Biochemist: The target is a viral endolysin: MSSLMCMALVIFSEARGEPLKGKQAVAEVVATRSIEWNKDVCGVIYQKGQFTGIRNVKPPKEGTPARKEWEDCHAIAKKYVHDEKAVTKYKVKRPTNFTNRALYFNRGSSCSNGNYKITKIGNHVFCR

The starting binder is a nanobody, numbered sequentially along its chain: QVQLVQSGGGLVQAGGSLRLSCAASVRDFSLLRMGWYRQAPGKQRELVADIAPIGRPFYADSGKGRFTISRDNAKNTVYLQMNRLKPEDTAVYYCHARDPGRPGNTAWGQGTQVTVSS

A model of the two together, with the target as the first chain:
């Protein structure tokens, strides 16, 4: 599975129904983890105990109500992943910094596990 | 299990400097996110700085400008250099280690008192 597909799946799974900035913020967290943990995108999102809901998510079929949002998530994901032909040390890009290098997020307004609260975007709080 | 042993700290006059050290007993230190937190009397513990496995630092607002976090993977040690100390920096400082892949699997150092007198 490509880094682009993995990024699109995690945005769709974790930020469905969130505003554009909320979807970008999820992409930022994954990209920051990829760099700081030295893992590829698919390695970050399929790591045991991480993003457990993604395993049941598939791209919606054409003509279904969810298809447009899927395509929006896929388009956003392109901004955070290098072209597969690019020769780069990391396969991610970070064109935005709304989360100030957050590593975690959860729904609500308080960070889990005693994590440091950075900001709230949409229905998620972003943490480090 | 990761064990963290802190050293440094103590009493210093305002404007002075201190360097905190934290040695980790672990095989894969280079894979850990290391950090420094502080807790002043009557306040919650707050992040000061952390440093990624790749060596890239992050500073919370409390740590920007005057503090520098660094790591020496050969010595399994993380440092906090604190310059131009102010009385409001008075707190117990804690070293923290976290496995990036297991956010609940963390370790804390024993804490060291830093006291900055005017």
């Amino acid at each position: 599975m490509s880094s682009l597909m993995c990024m699109a799946l995690v945005i769709f799974s974790e930020a469905r129904g969130e505003p554009l900035k909320g979807k970008q913020a999820v992409a930022e967290v994954v990209a920051t983890r990829s760099i700081e943990w030295n893992k590829d995108v698919c390695g970050v999102i399929y790591q045991k105990g991480q993003f457990t809901g993604i395993r049941n998510v598939k791209p919606p079929k054409e003509g279904t109500p969810a298809r447009k949002e899927w395509e929006d998530c896929h388009a956003i994901a392109k901004k955070y992943v290098h072209d597969e032909k690019a020769v780069t040390k990391y396969k991610v890009k970070r064109p935005t910094n709304f989360t100030n290098r957050a590593l975690y997020f959860n729904r609500g307004s308080s960070c889990s596990n005693g994590n440091y609260k950075i900001t709230k975007i949409g229905n998620h709080v972003f943490c480090r | 299990q990761v064990q963290l042993v802190q050293s440094g700290g103590g009493l210093v006059q305002a404007g002075g400097s201190l360097r905190l050290s934290c040695a980790a007993s672990v095989r894969d230190f280079s894979l850990l996110r290391m950090g420094w937190y502080r807790q002043a009397p009557g306040k919650q513990r707050e992040l000061v700085a952390d440093i990624a496995p790749i060596g890239r630092p992050f500073y919370a607002d409390s740590g920007k400008g005057r503090f520098t976090i660094s790591r020496d993977n050969a010595k399994n040690t993380v440092y906090l250099q604190m310059n131009r100390l102010k009385p409001e920096d008075t707190a117990v400082y804690y070293c923290h280690a976290r496995d990036p892949g297991r956010p609940g699997n963390t370790a804390w150092g024993q804490g060291t008192q830093v006291t900055v007198s005017s």

Where does it sit?

Structural biologist: On a site made of the target's helical I35, E36 and W37, strand residues including Y104, Y116 and R128, and loop residues such as K39, Q47 and R101. Nothing is measured in a lab: the structures are predictions, and each effect is judged by a computed score for the interface.

Biochemist: What does P100L in the binder's CDR3 do?

Structural biologist: Predicted affinity is lower. Leucine rests on the target's W37 as proline does, but binder R33 loses touch with target R128, and binder A52 with target E36. Proline's rigidity may help position the binder. The starting design remains the current lead.

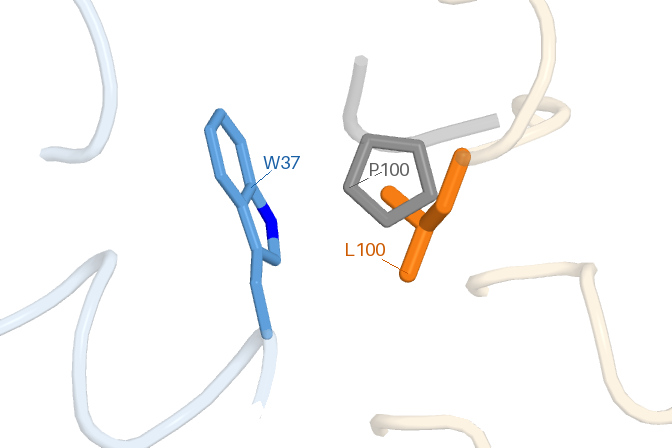
P100L beside target W37, with the old side chain gray, the new one orange and target residues blue. These views use one predicted model apiece and draw its polar contacts as dashes; the text goes by what most predictions agree on, which may be fewer bonds.

Biochemist: And R56Y in CDR2 with R98L in CDR3?

Structural biologist: The pair is predicted to be beneficial and becomes the current lead. Binder R56 lies near the target's R94 and R101, so tyrosine plausibly relieves repulsion, though it makes little contact. L98 only grazes target Y104 and gives up arginine's hydrogen bond to N115. Backbone hydrogen bonds appear from binder D61 to target Y116 and binder P100 to target Q47. Neither mutation can be credited alone.

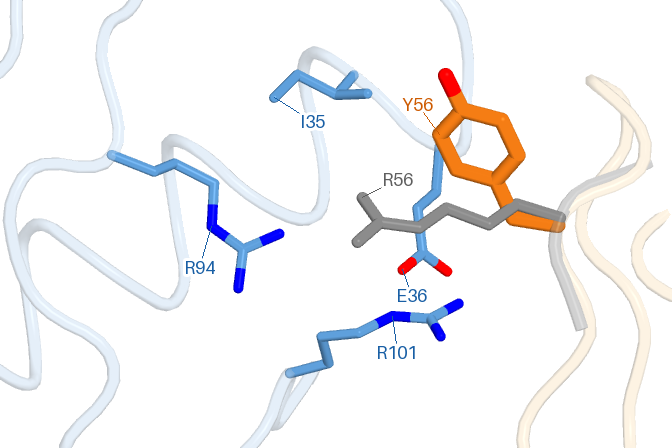
R56Y with target I35, E36, R94 and R101.

Biochemist: Next, R33K in CDR1 and D50Q in CDR2?

Structural biologist: Predicted affinity is much lower, and the binder can't be placed reliably. Lysine retains the positive charge that sits near target R128, while glutamine cannot form D50's salt bridge to it. That lost pairing is a likely cause, but isn't isolated here.

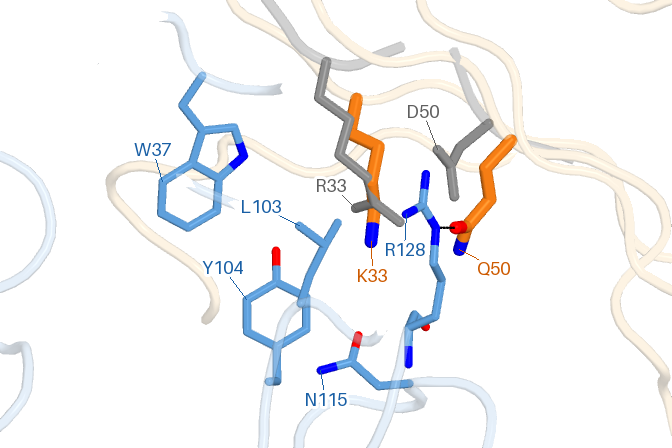
R33K and D50Q with target W37, L103, Y104, N115 and R128.

Biochemist: What about R33Q with P53L in CDR2?

Structural biologist: That is superior by the score, and both join the current lead. Q33 trades contact with target L103 for a hydrogen bond to W37, and removes a positive charge near R128. L53 keeps proline's contact with W37 and adds a backbone hydrogen bond to target E36. Binder Y56 also gains a backbone hydrogen bond with target R101. Either mutation could be responsible.

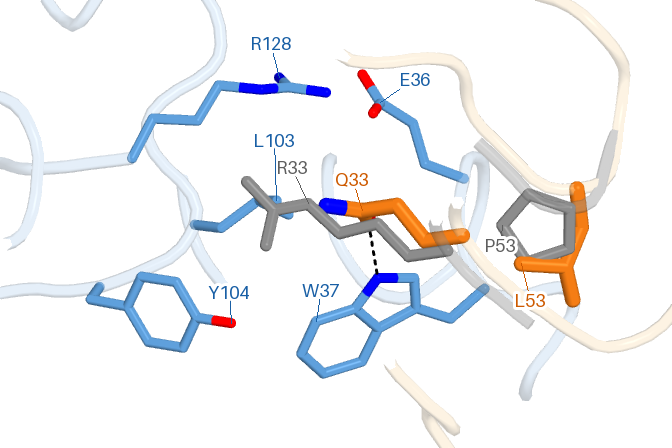
R33Q and P53L with target E36, W37, L103, Y104 and R128.

Biochemist: Then A52S, also in CDR2?

Structural biologist: Predicted affinity is higher, so S52 is carried forward. Both residues lie against target E36, and binder framework residue L47 now reaches target R128. A small polar group may suit the neighboring glutamate, but no new hydrogen bond appears, so the contacts explain little.

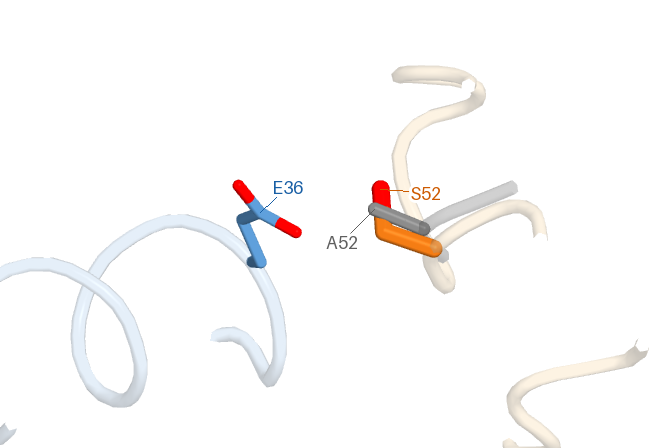
A52S beside target E36.

Biochemist: How do D50H and L53S fare?

Structural biologist: They are predicted to be strongly deleterious. Histidine touches target R128 without the salt bridge, and serine leaves W37 and merely brushes E36. The hydrogen bonds from binder Q33 and Y56 go too. Charge pairing and nonpolar packing are lost together, so either could matter.

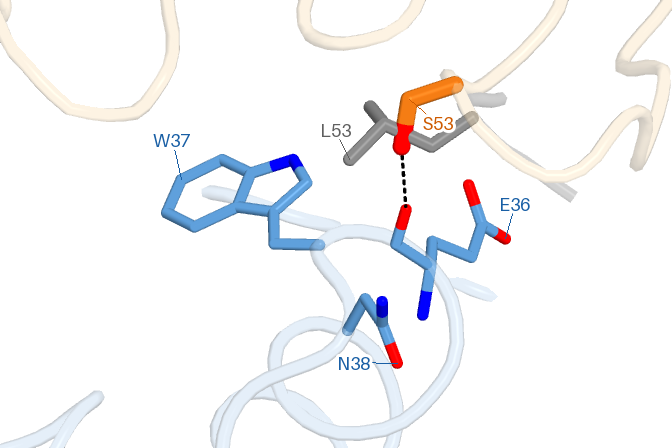
L53S with target E36, W37 and N38.

Biochemist: And P57T in CDR2 with L98I?

Structural biologist: Far inferior by the score. T57 keeps the backbone hydrogen bond to target R101, and I98, like leucine, hardly meets Y104. Binder Y56 now leans on target I35 and E36, but it and binder D61 lose their backbone hydrogen bonds. Either substitution might disturb loop geometry.

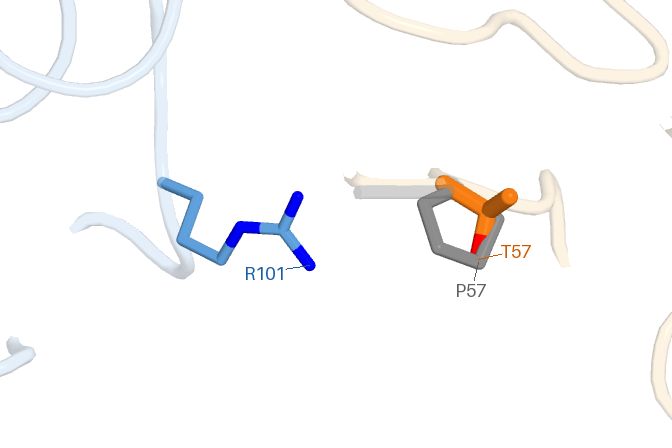
P57T beside target R101.

Biochemist: What happens with F58G in CDR2?

Structural biologist: Predicted affinity falls sharply, with no dependable binding arrangement. The phenylalanine ring lies against the target's Y116, I118 and R128. Glycine removes that whole surface and loosens the backbone, which suggests F58 is an anchor.

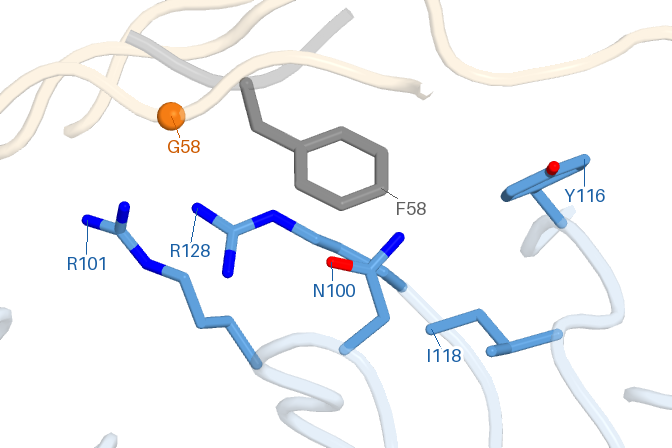
F58G with target N100, R101, Y116, I118 and R128.

Biochemist: And P100Y?

Structural biologist: It is predicted to be strongly deleterious. Tyrosine preserves the contact with target W37 and the backbone bond to Q47, and adds packing against K39 and Q47 plus another hydrogen bond to Q47. Binder L47 loses target R128. The added contacts don't explain the drop; as with leucine, losing proline's backbone constraint may be the cost.

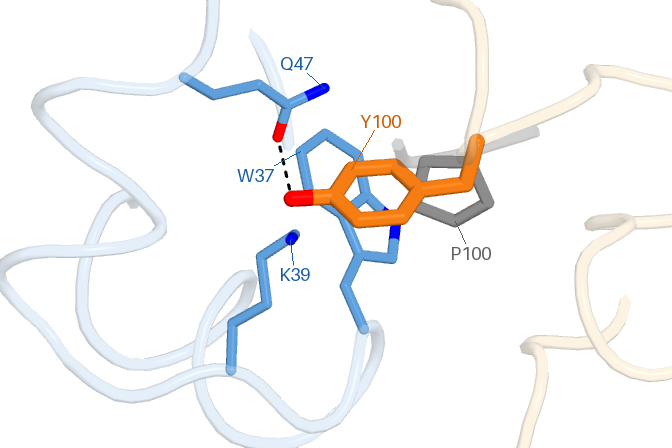
P100Y with target W37, K39 and Q47.

Biochemist: What does D50K do alone?

Structural biologist: Predicted affinity is much lower, and no trustworthy placement emerges. A positive side chain replaces the acidic partner of target R128, presumably turning attraction into repulsion. That fits the steps with glutamine and histidine here.

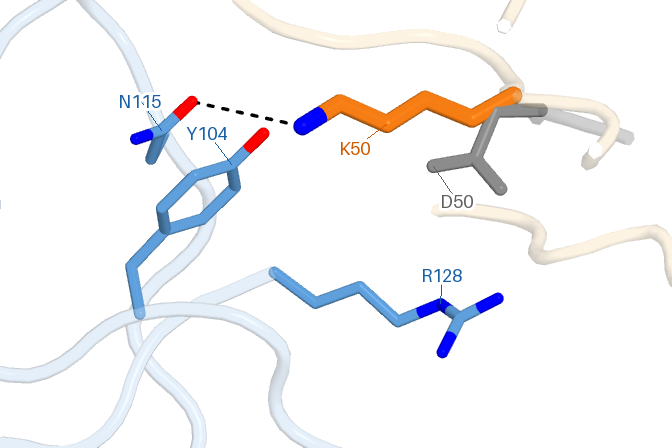
D50K with target Y104, N115 and R128.

Biochemist: How about S52G with L53P?

Structural biologist: Together they are predicted to be neutral, so the current lead stays. Glycine has little contact with target E36, while proline takes over leucine's packing on W37. Both positions seem to have some latitude.

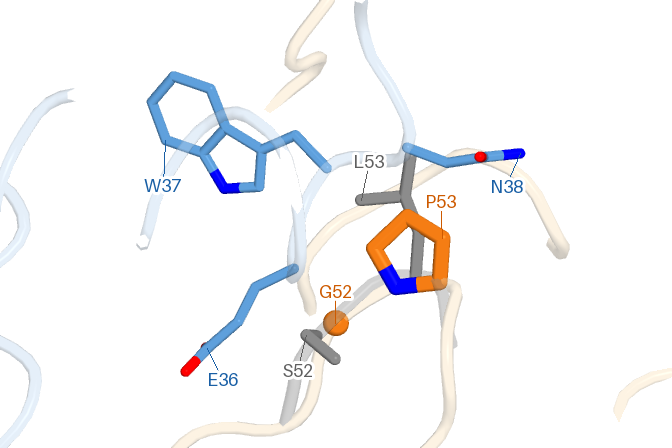
S52G and L53P with target E36, W37 and N38.

Biochemist: And L31N in CDR1 with L98P?

Structural biologist: The pair is far inferior by the score. Neither residue at 31 touches the target consistently, and P98 only skims target Y104 and N115. Yet the binder shifts, losing I54's contact with target I35 and the backbone hydrogen bonds of Y56 and D61. Proline may distort the base of CDR3, though L31N can't be excluded.

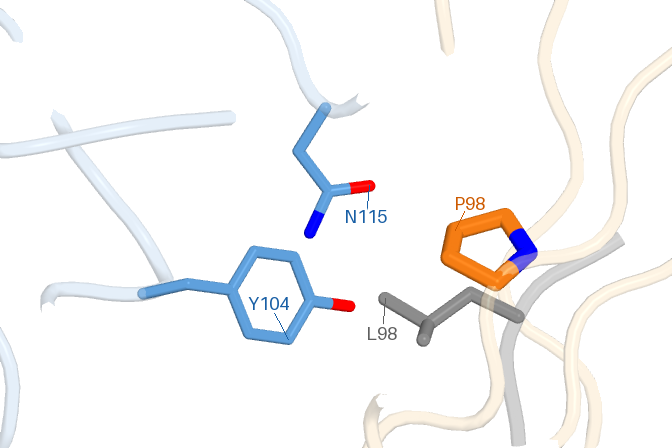
L98P with target Y104 and N115, the old binder overlaid on the new pose.

Biochemist: What if L53P comes with S52D?

Structural biologist: Predicted affinity is much lower, and the binder's position becomes uncertain. Since P53 is tolerated alongside G52, the difference points to aspartate, which probably crowds or repels the target's acidic E36.

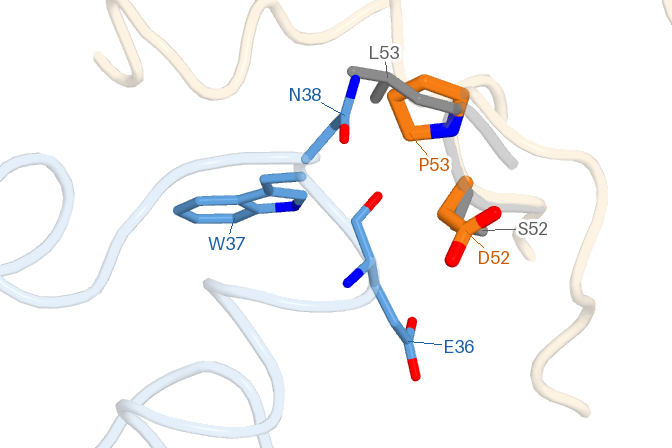
S52D and L53P with target E36, W37 and N38, the variant overlaid on the earlier pose.

Biochemist: And L98M alone?

Structural biologist: Predicted affinity is essentially unchanged, and leucine stays. Methionine packs against target W37, where leucine only grazes W37 and Y104. Closer contact from this position brings no evident benefit.

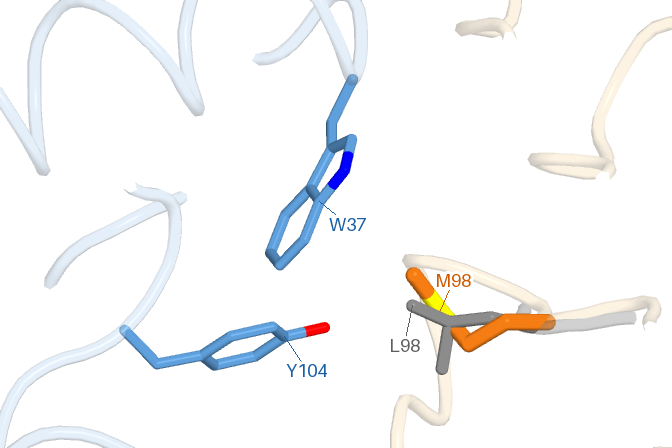
L98M with target W37 and Y104.

Biochemist: What about D50P with L53H?

Structural biologist: They are predicted to be strongly deleterious, leaving no credible model of the complex. Proline removes the salt bridge to target R128 and may disrupt the binder's strand, while histidine puts a polar ring where leucine meets W37. Their shares can't be separated.

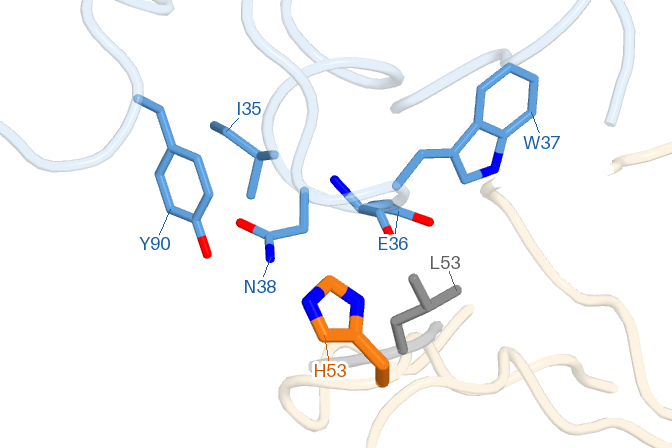
L53H with target I35, E36, W37, N38 and Y90.

Biochemist: And Y56R with G101D in CDR3?

Structural biologist: They are level with the current lead by the score, and aren't kept. R56 loses tyrosine's backbone hydrogen bond and brings positive charge back near target R101. Binder D101 exchanges glycine's backbone bond to target Q47 for a salt bridge with K39. A loss and a gain may cancel, or both may be small.

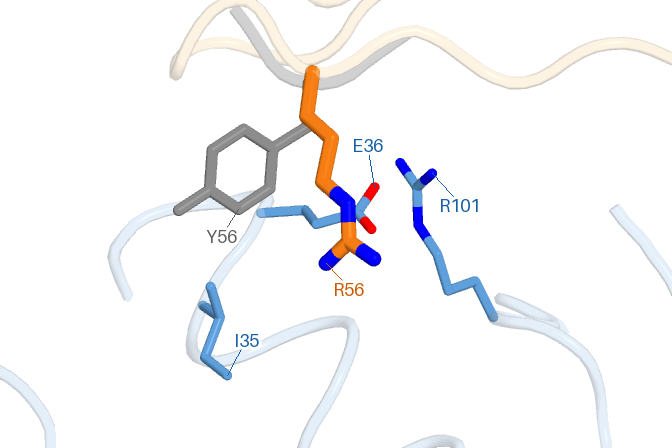
Y56R with target I35, E36 and R101.

Biochemist: Which design comes out best?

Structural biologist: The one carrying R33Q, A52S, P53L, R56Y and R98L. Its predicted affinity is far higher than the start's, and its interface is modelled with confidence: QVQLVQSGGGLVQAGGSLRLSCAASVRDFSLLQMGWYRQAPGKQRELVADISLIGYPFYADSGKGRFTISRDNAKNTVYLQMNRLKPEDTAVYYCHALDPGRPGNTAWGQGTQVTVSS

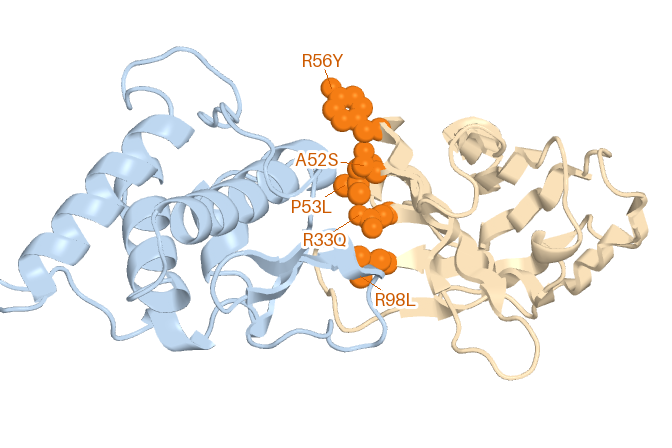
The final complex, with the target pale blue, the binder pale orange and side chains that differ from the start as orange spheres.

Biochemist: So what does this target want?

Structural biologist: The predictions favor an acidic binder residue at 50 to pair with target R128, and a large aromatic one at 58 against target Y116, I118 and R128. Around target W37, they favor proline at binder position 100, a nonpolar leucine or proline at 53 and, less certainly, glutamine at 33. Position 52 suits a small uncharged residue beside target E36, with serine preferred to alanine. Leucine and methionine both serve at 98. The best design also has backbone hydrogen bonds from binder 56 and 57 to target R101, 61 to Y116, and 100 and 101 to Q47.

They argue against positive charge at 50, negative charge at 52, glycine at 58, and replacing P100 with a bulkier residue, even one that makes more contacts.